# Nanobody substitutions at the surface of a NUDIX hydrolase

The target is a NUDIX hydrolase from Actinomycetes.

Target sequence: MSDERLIATVPAAPWLPHGSHAEAWAGHECLVPDPCIIVRLLLVRHTTRGVEFFCVPTPRGLDLPSLPLSAGSAGVSTTEGVSSLASKTLGRADIEHRCVGYIRNVVPEGDADYPHPKPWAHVPVFVPTKGTEPVCEGSWVSLDDARPELQGRHWLPIVEHHLSTFATR

Starting nanobody sequence: EVQLVESGGGVVQPGGSLRLSCAASGFILSDDVNYWYRQAAGIERELIASINSAGLTAYVDSVKGRFTISRDNSENTMYLQMNSLRAEDTGLYYCATVIFDGDNSKVVWGQGTLVTVSS

Every structure here, like every gain, loss or tie, is computed rather than measured.

## The binder's CDR2 and CDR3 loops

Candidate 1. What does Val98→Asn do in CDR3? The starting design has no reliable placement on the target, so the valine's contacts are unknown.

Result: Predicted affinity is lower. The candidate cannot be placed either, so contacts offer no explanation, and the start remains the running best.

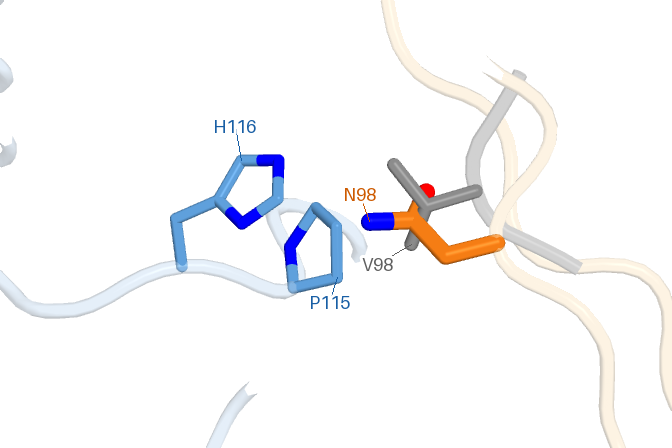
Val98→Asn near target Pro115 and His116, with the old side chain in gray, the new one in orange and target residues in blue. Dashes in these pictures mark polar contacts in a single prediction; the text counts only contacts that most of the models share.

Candidate 2. How does Ser50→Ile/Ser53→Arg fare, enlarging two CDR2 serines that have no established partners?

Result: This is a poorer predicted binder than the start. Its position stays uncertain, and the effects of the two substitutions cannot be separated.

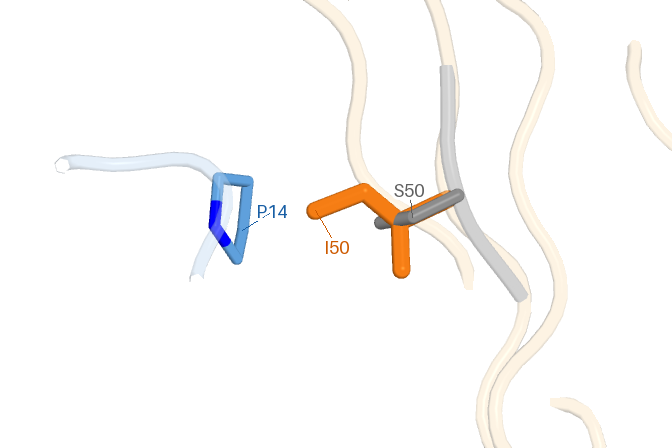
Ser50→Ile near target Pro14, with the earlier binder superimposed on the candidate's pose.

Candidate 3. Asp101 in CDR3 likewise has no assignable contacts. What follows from Asp101→Phe, which trades a negative charge for an aromatic ring?

Result: The candidate is inferior to the start by the score. No dependable binding mode emerges to show why.

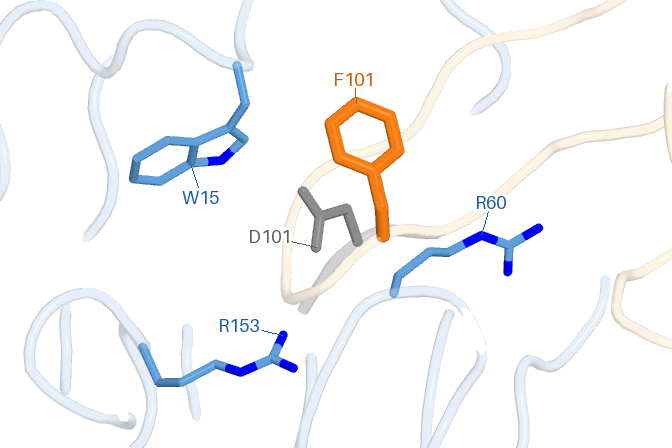
Asp101→Phe with target Trp15, Arg60 and Arg153.

Candidate 4. What about a larger ring in place of the same aspartate, Asp101→Trp?

Result: Predicted affinity is about unchanged, and the start is kept. With placement still unresolved, the difference from phenylalanine goes unexplained.

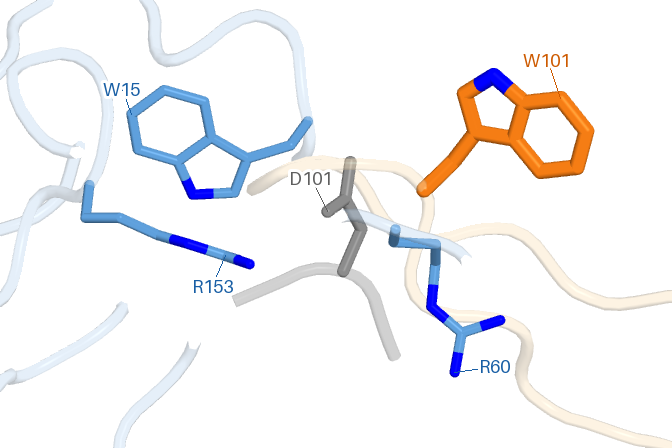
Asp101→Trp with target Trp15, Arg60 and Arg153.

Candidate 5. Further along CDR3, what does Asn104→Tyr do, replacing a small amide whose partners are unknown?

Result: The modelled interface improves greatly, and this becomes the running best. The nanobody now takes a defined position, with Tyr104 against target Pro14, Trp15 and Arg60. Proline, tryptophan and arginine all offer broad faces to an aromatic ring, so tyrosine probably anchors the loop where asparagine is too small.

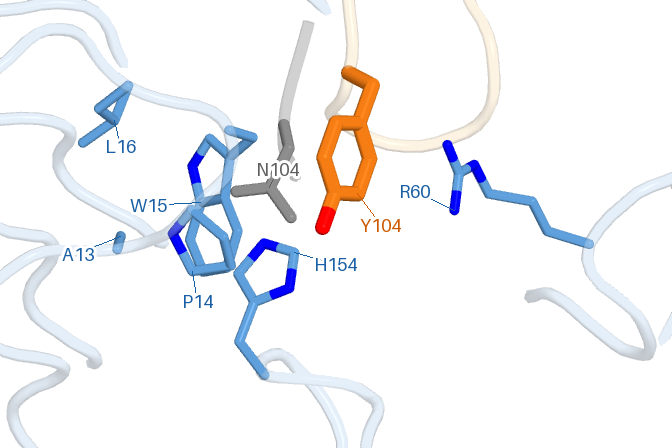
Asn104→Tyr among target Pro14, Trp15, Arg60 and His154.

## Around target Trp15, Arg40 and Ser70

Candidate 6. Binder Tyr59 in CDR2 only grazes target Ser73 and Ala74. Binder Asp103 in CDR3 lies against target Trp15 and His154, hydrogen-bonds to that histidine and forms a salt bridge with Arg40. What is the effect of Tyr59→Trp/Asp103→Gln?

Result: By the model, the candidate is far less likely to bind than the running best, and it loses its defined position. Neutral glutamine cannot keep the salt bridge, a plausible cause, although the pair does not isolate it.

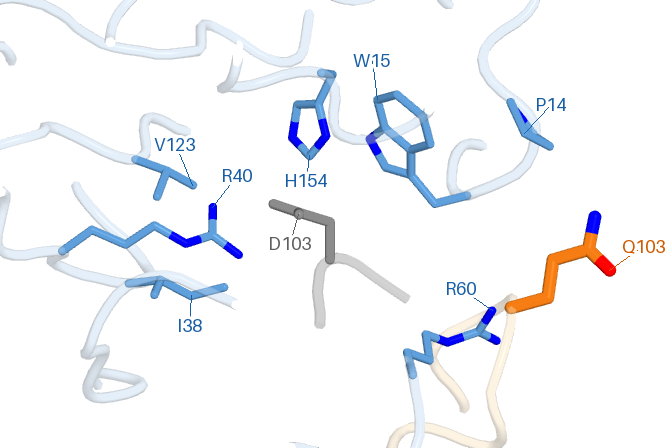
Asp103→Gln, overlaid on the earlier design's pose, near target Trp15, Arg40 and His154.

Candidate 7. Gly102 in CDR3 makes only faint contact with target Ile38, Arg40 and Asp63. What happens with Gly102→Ser?

Result: Predicted affinity is much lower, and no trustworthy complex is obtained. The loop may need a backbone shape that glycine adopts easily, or there may be no room for a side chain.

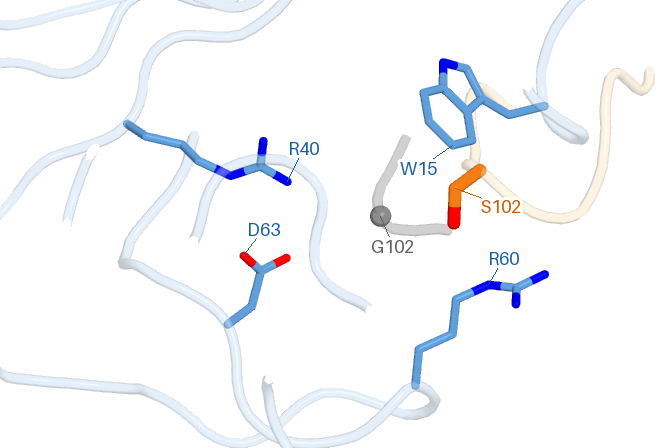
Gly102→Ser, overlaid on the earlier design's pose, with target Trp15, Arg40, Arg60 and Asp63.

Candidate 8. Tyr35 in CDR1 rests on target Ser70. How does Tyr35→Trp compare?

Result: It is a far poorer predicted binder, with no settled orientation on the target. The wider double ring may fit badly beside the loop that carries Ser70.

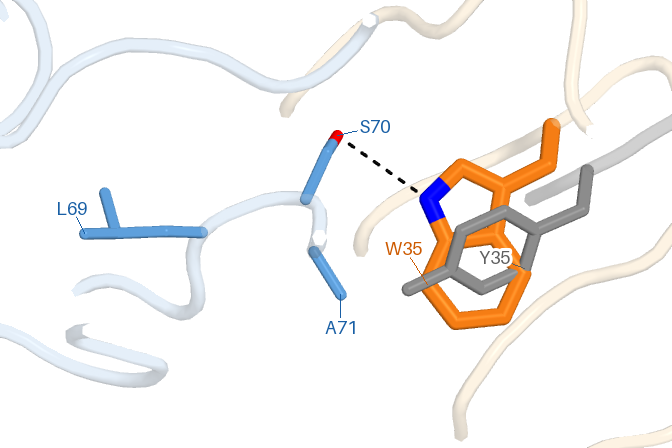
Tyr35→Trp beside target Leu69, Ser70 and Ala71.

Candidate 9. What does Asp103→Met do on its own, at the binder position that meets target Trp15, Arg40 and His154?

Result: The modelled interface deteriorates sharply, and the nanobody can no longer be placed reliably. Methionine offers greasy bulk but no charge to pair with Arg40. Together with candidate 6, this suggests that the site depends on the carboxylate.

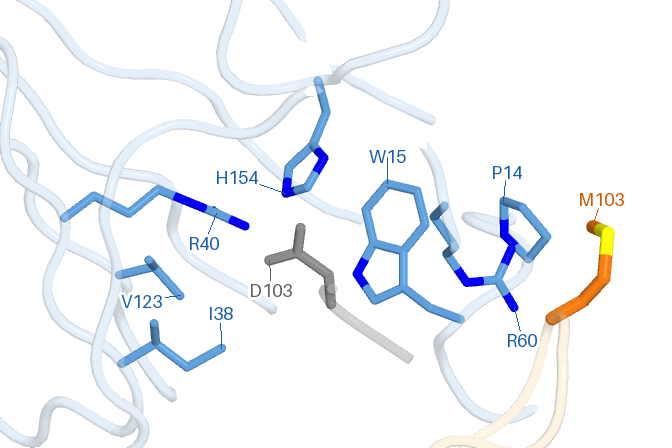
Asp103→Met, overlaid on the earlier design's pose, near target Trp15, Arg40 and His154.

Candidate 10. Binder Tyr104 sits against target Pro14, Trp15 and Arg60. What comes of a different kind of ring, Tyr104→Pro?

Result: The candidate is far inferior by the score and lacks a clear binding mode. Proline probably both removes the aromatic packing and restricts the CDR3 backbone.

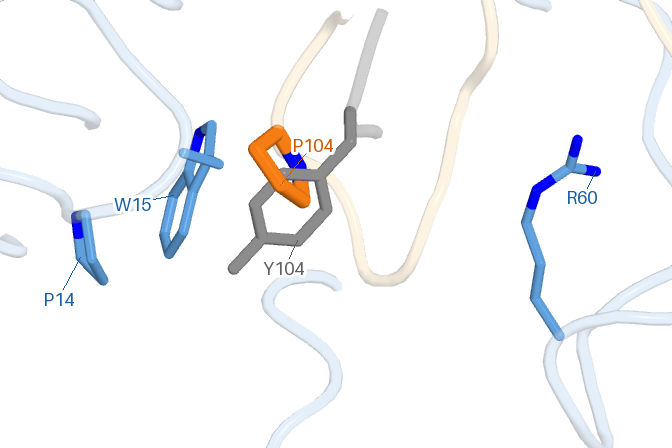
Tyr104→Pro with target Pro14, Trp15 and Arg60.

## The target loops bearing Ser70 and His116

Candidate 11. In CDR2, Ser50 hydrogen-bonds to target Ser70 and the backbone of Ala74, while binder Leu56 leans on target Val76 and Glu80. How does Ser50→Met/Leu56→Ile fare?

Result: Predicted affinity is lower. Ile56 keeps the leucine's partners, whereas Met50 gives up the hydrogen bonds and touches target Val76. Binder Tyr35 leaves target Ser70, and binder Val98 and Val107 pick up target Ala71 and Pro115, respectively. The added packing seems not to repay the lost polar contacts, though either substitution could contribute.

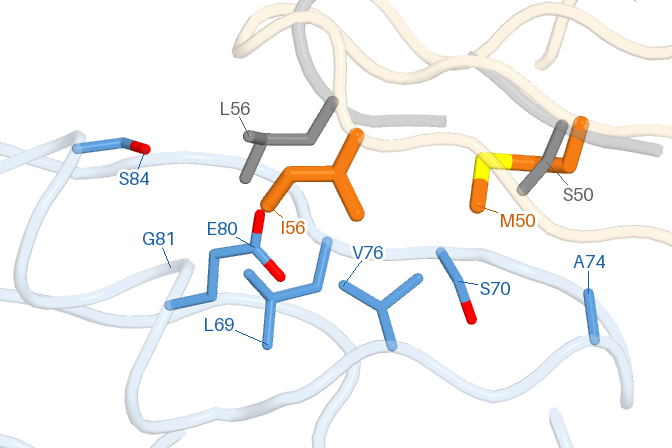
Ser50→Met/Leu56→Ile near target Ser70, Ala74, Val76 and Glu80.

Candidate 12. Ser105 in CDR3 hydrogen-bonds to target His116. What difference does the extra methyl group of Ser105→Thr make?

Result: Binding becomes much less likely, by the model. Thr105 touches His116 without the hydrogen bond. The backbone of binder Asp101 also loses its bond to target Arg60, although binder Val107 gains contact with target Pro115. The branched side chain may misalign the hydroxyl and shift the loop.

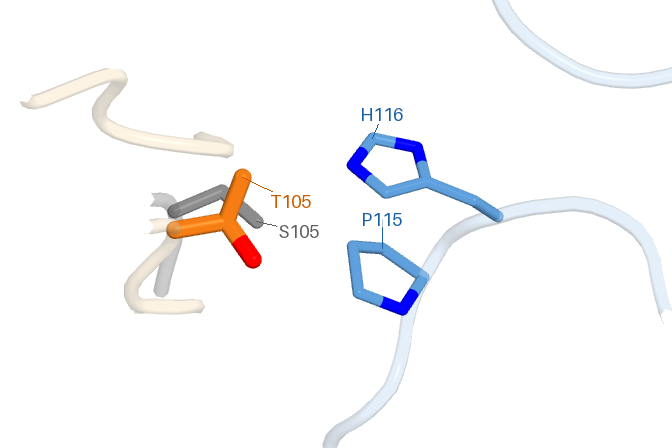
Ser105→Thr beside target Pro115 and His116.

Candidate 13. The running best still has Tyr35 resting on target Ser70. What does Tyr35→Arg do?

Result: Predicted affinity is much higher, and Arg35 joins Tyr104 in the running best. The arginine hydrogen-bonds to target Ser70 and the backbone of Pro115. Binder Val107 now meets that proline and framework Trp109 bonds to target Asp113, while binder Ser50 loses its bond to Ser70. A long, flexible side chain rich in hydrogen-bond donors appears to bridge two target loops in a way that neither tyrosine nor tryptophan manages.

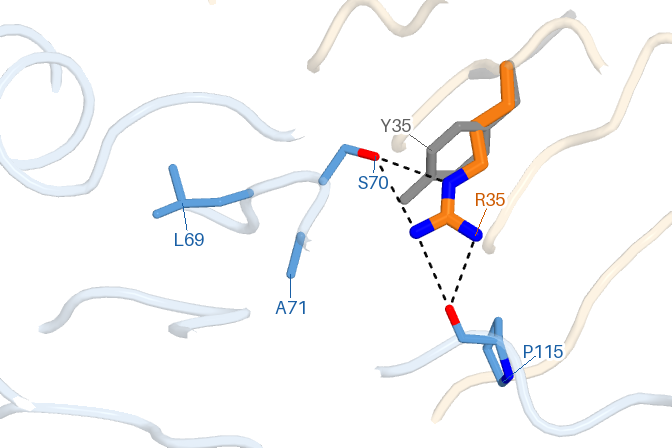
Tyr35→Arg with target Leu69, Ser70, Ala71 and Pro115.

Candidate 14. How does the same exchange play out in CDR2, as Tyr59→Arg, where the tyrosine just brushes target Ser73 and Ala74?

Result: The candidate is about level by the score and is not carried forward. Arg59 skims the same residues, suggesting a peripheral position. The bond from binder Trp109 to target Asp113 disappears without evident cost.

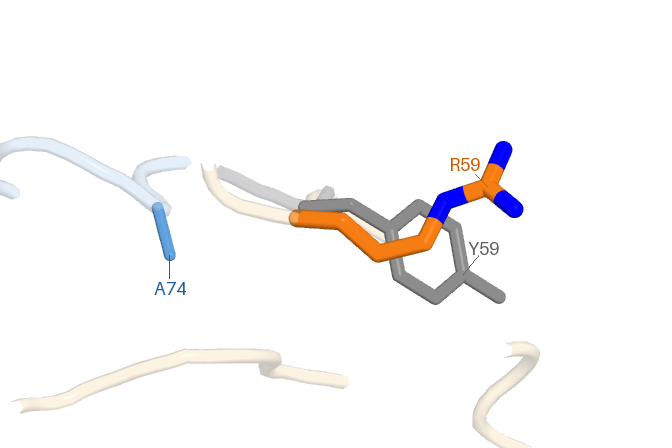
Tyr59→Arg near target Ala74.

## CDR1, CDR3 and the target's Trp15 patch

Candidate 15. With Arg35 in place, what follows from Tyr104→Met, which sets a flexible chain where the ring meets target Pro14, Trp15 and Arg60?

Result: The modelled interface deteriorates. Met104 retains only Trp15. The backbone bond from binder Asp101 to target Arg60 goes, as does the contact of binder Val60 with target Ala74, though binder Ser50 regains its bond to target Ser70. Hydrophobicity alone seems insufficient without the breadth of the ring.

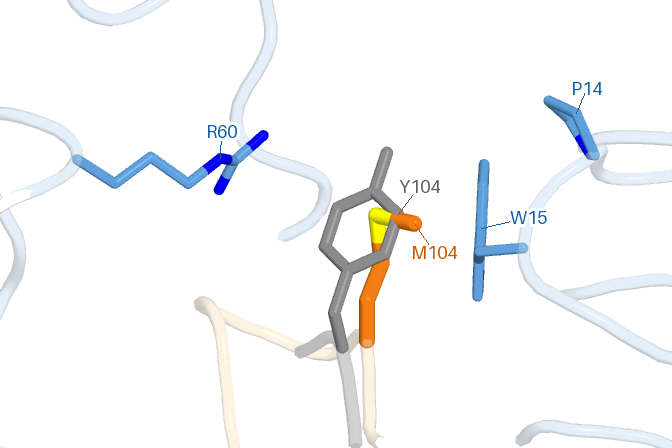
Tyr104→Met with target Pro14, Trp15 and Arg60.

Candidate 16. Neither Asp32 in CDR1 nor Lys106 in CDR3 has a lasting contact with the target. What is the effect of Asp32→Glu/Lys106→Thr?

Result: This is a better predicted binder, and both substitutions enter the running best. Neither new residue engages the target consistently, and binder Val60 loses contact with target Ser73 and Ala74. The contacts do not explain the gain, and neither substitution can be credited alone.

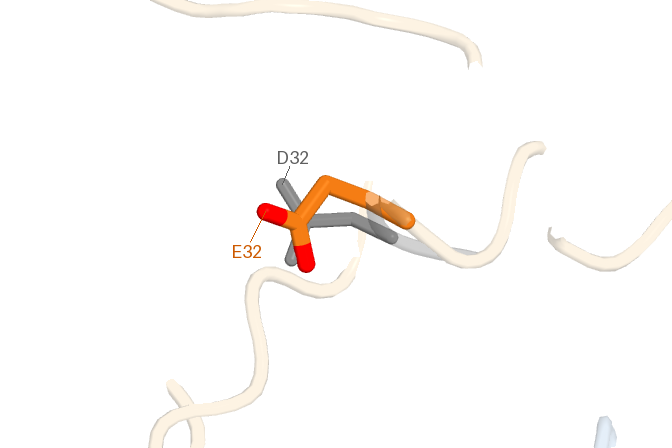
Asp32→Glu, with no target residue near enough to be drawn.

Candidate 17. In this background, what does Tyr104→Asn do, returning the starting residue to the position facing target Pro14, Trp15 and Arg60?

Result: Predicted affinity is lower than for the running best. Asn104 hardly reaches Trp15. Hydrogen bonds are also lost between binder Arg35 and the backbone of target Ala71, and between the backbone of binder Asp101 and target Arg60. As with methionine, the latter loss suggests that tyrosine helps hold its own loop in position.

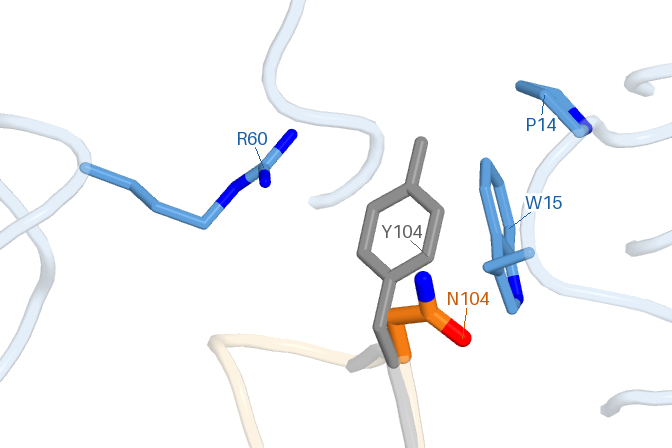
Tyr104→Asn with target Pro14, Trp15 and Arg60.

Candidate 18. Binder Arg35 bonds to target Ser70 and the backbones of Ala71 and Pro115, while binder Asp103 engages target Trp15, Arg40 and His154. How does Arg35→Lys/Asp103→Ser fare?

Result: By the score, it is far inferior to the running best. Lys35 keeps only the bond to Pro115. Ser103 still touches Trp15 and bonds to His154, but the salt bridge is gone. Framework Leu47 loses its backbone bond to target Ser73, while binder Leu56 gains contact with target Ser84. Both shortened side chains plausibly contribute, in unknown proportions.

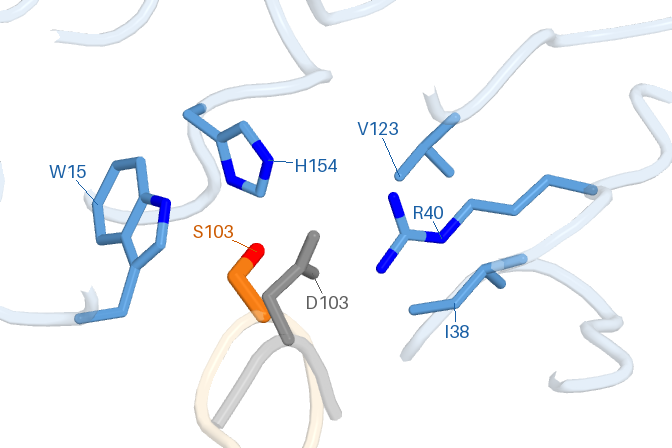
Asp103→Ser among target Trp15, Ile38, Arg40, Val123 and His154.

## The whole interface

The best design overall is candidate 16, a far better predicted binder than the start, with a confidently modelled interface. It carries Asp32→Glu/Tyr35→Arg/Asn104→Tyr/Lys106→Thr.

Final sequence: EVQLVESGGGVVQPGGSLRLSCAASGFILSDEVNRWYRQAAGIERELIASINSAGLTAYVDSVKGRFTISRDNSENTMYLQMNSLRAEDTGLYYCATVIFDGDYSTVVWGQGTLVTVSS

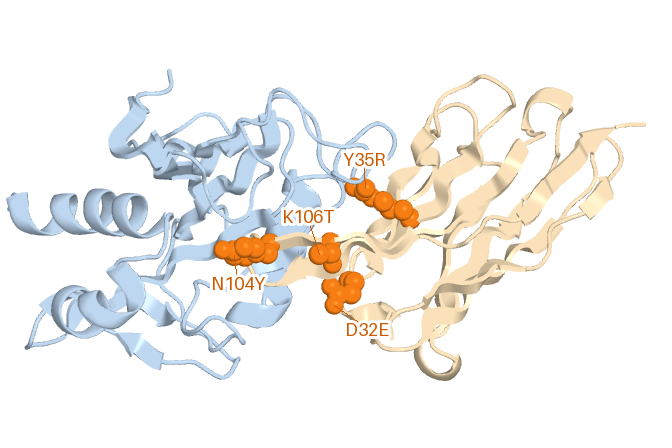
The final complex, with the target in pale blue, the binder in pale orange and side chains that differ from the start as orange spheres.

The predictions favor a closely fitted CDR3: a broad aromatic ring at 104 against target Pro14, Trp15 and Arg60, aspartate at 103 paired with target Arg40, glycine at 102, and serine at 105 bonded to target His116. Around them, binder Asp101 forms a salt bridge with target Arg60, binder Phe100 lies against target Ile38, Pro68 and His116, and binder Val98 and Val107 cover target Pro115.

Outside CDR3, they favor arginine at 35, linking the target's Ser70 and Pro115 loops. CDR2 adds a small polar Ser50, bonded to the backbone of target Ala74, and nonpolar Leu56 and Ala58 against target Val76. Binder Glu32 and Thr106 are favored as a pair for reasons unseen, and position 59 accepts either tyrosine or arginine.

The predictions argue against removing the charge at 103, replacing the tyrosine at 104 with a smaller or nonaromatic residue, and putting tryptophan at 35. In CDR3, even additions as modest as serine at 102 or threonine at 105 carry a large predicted cost.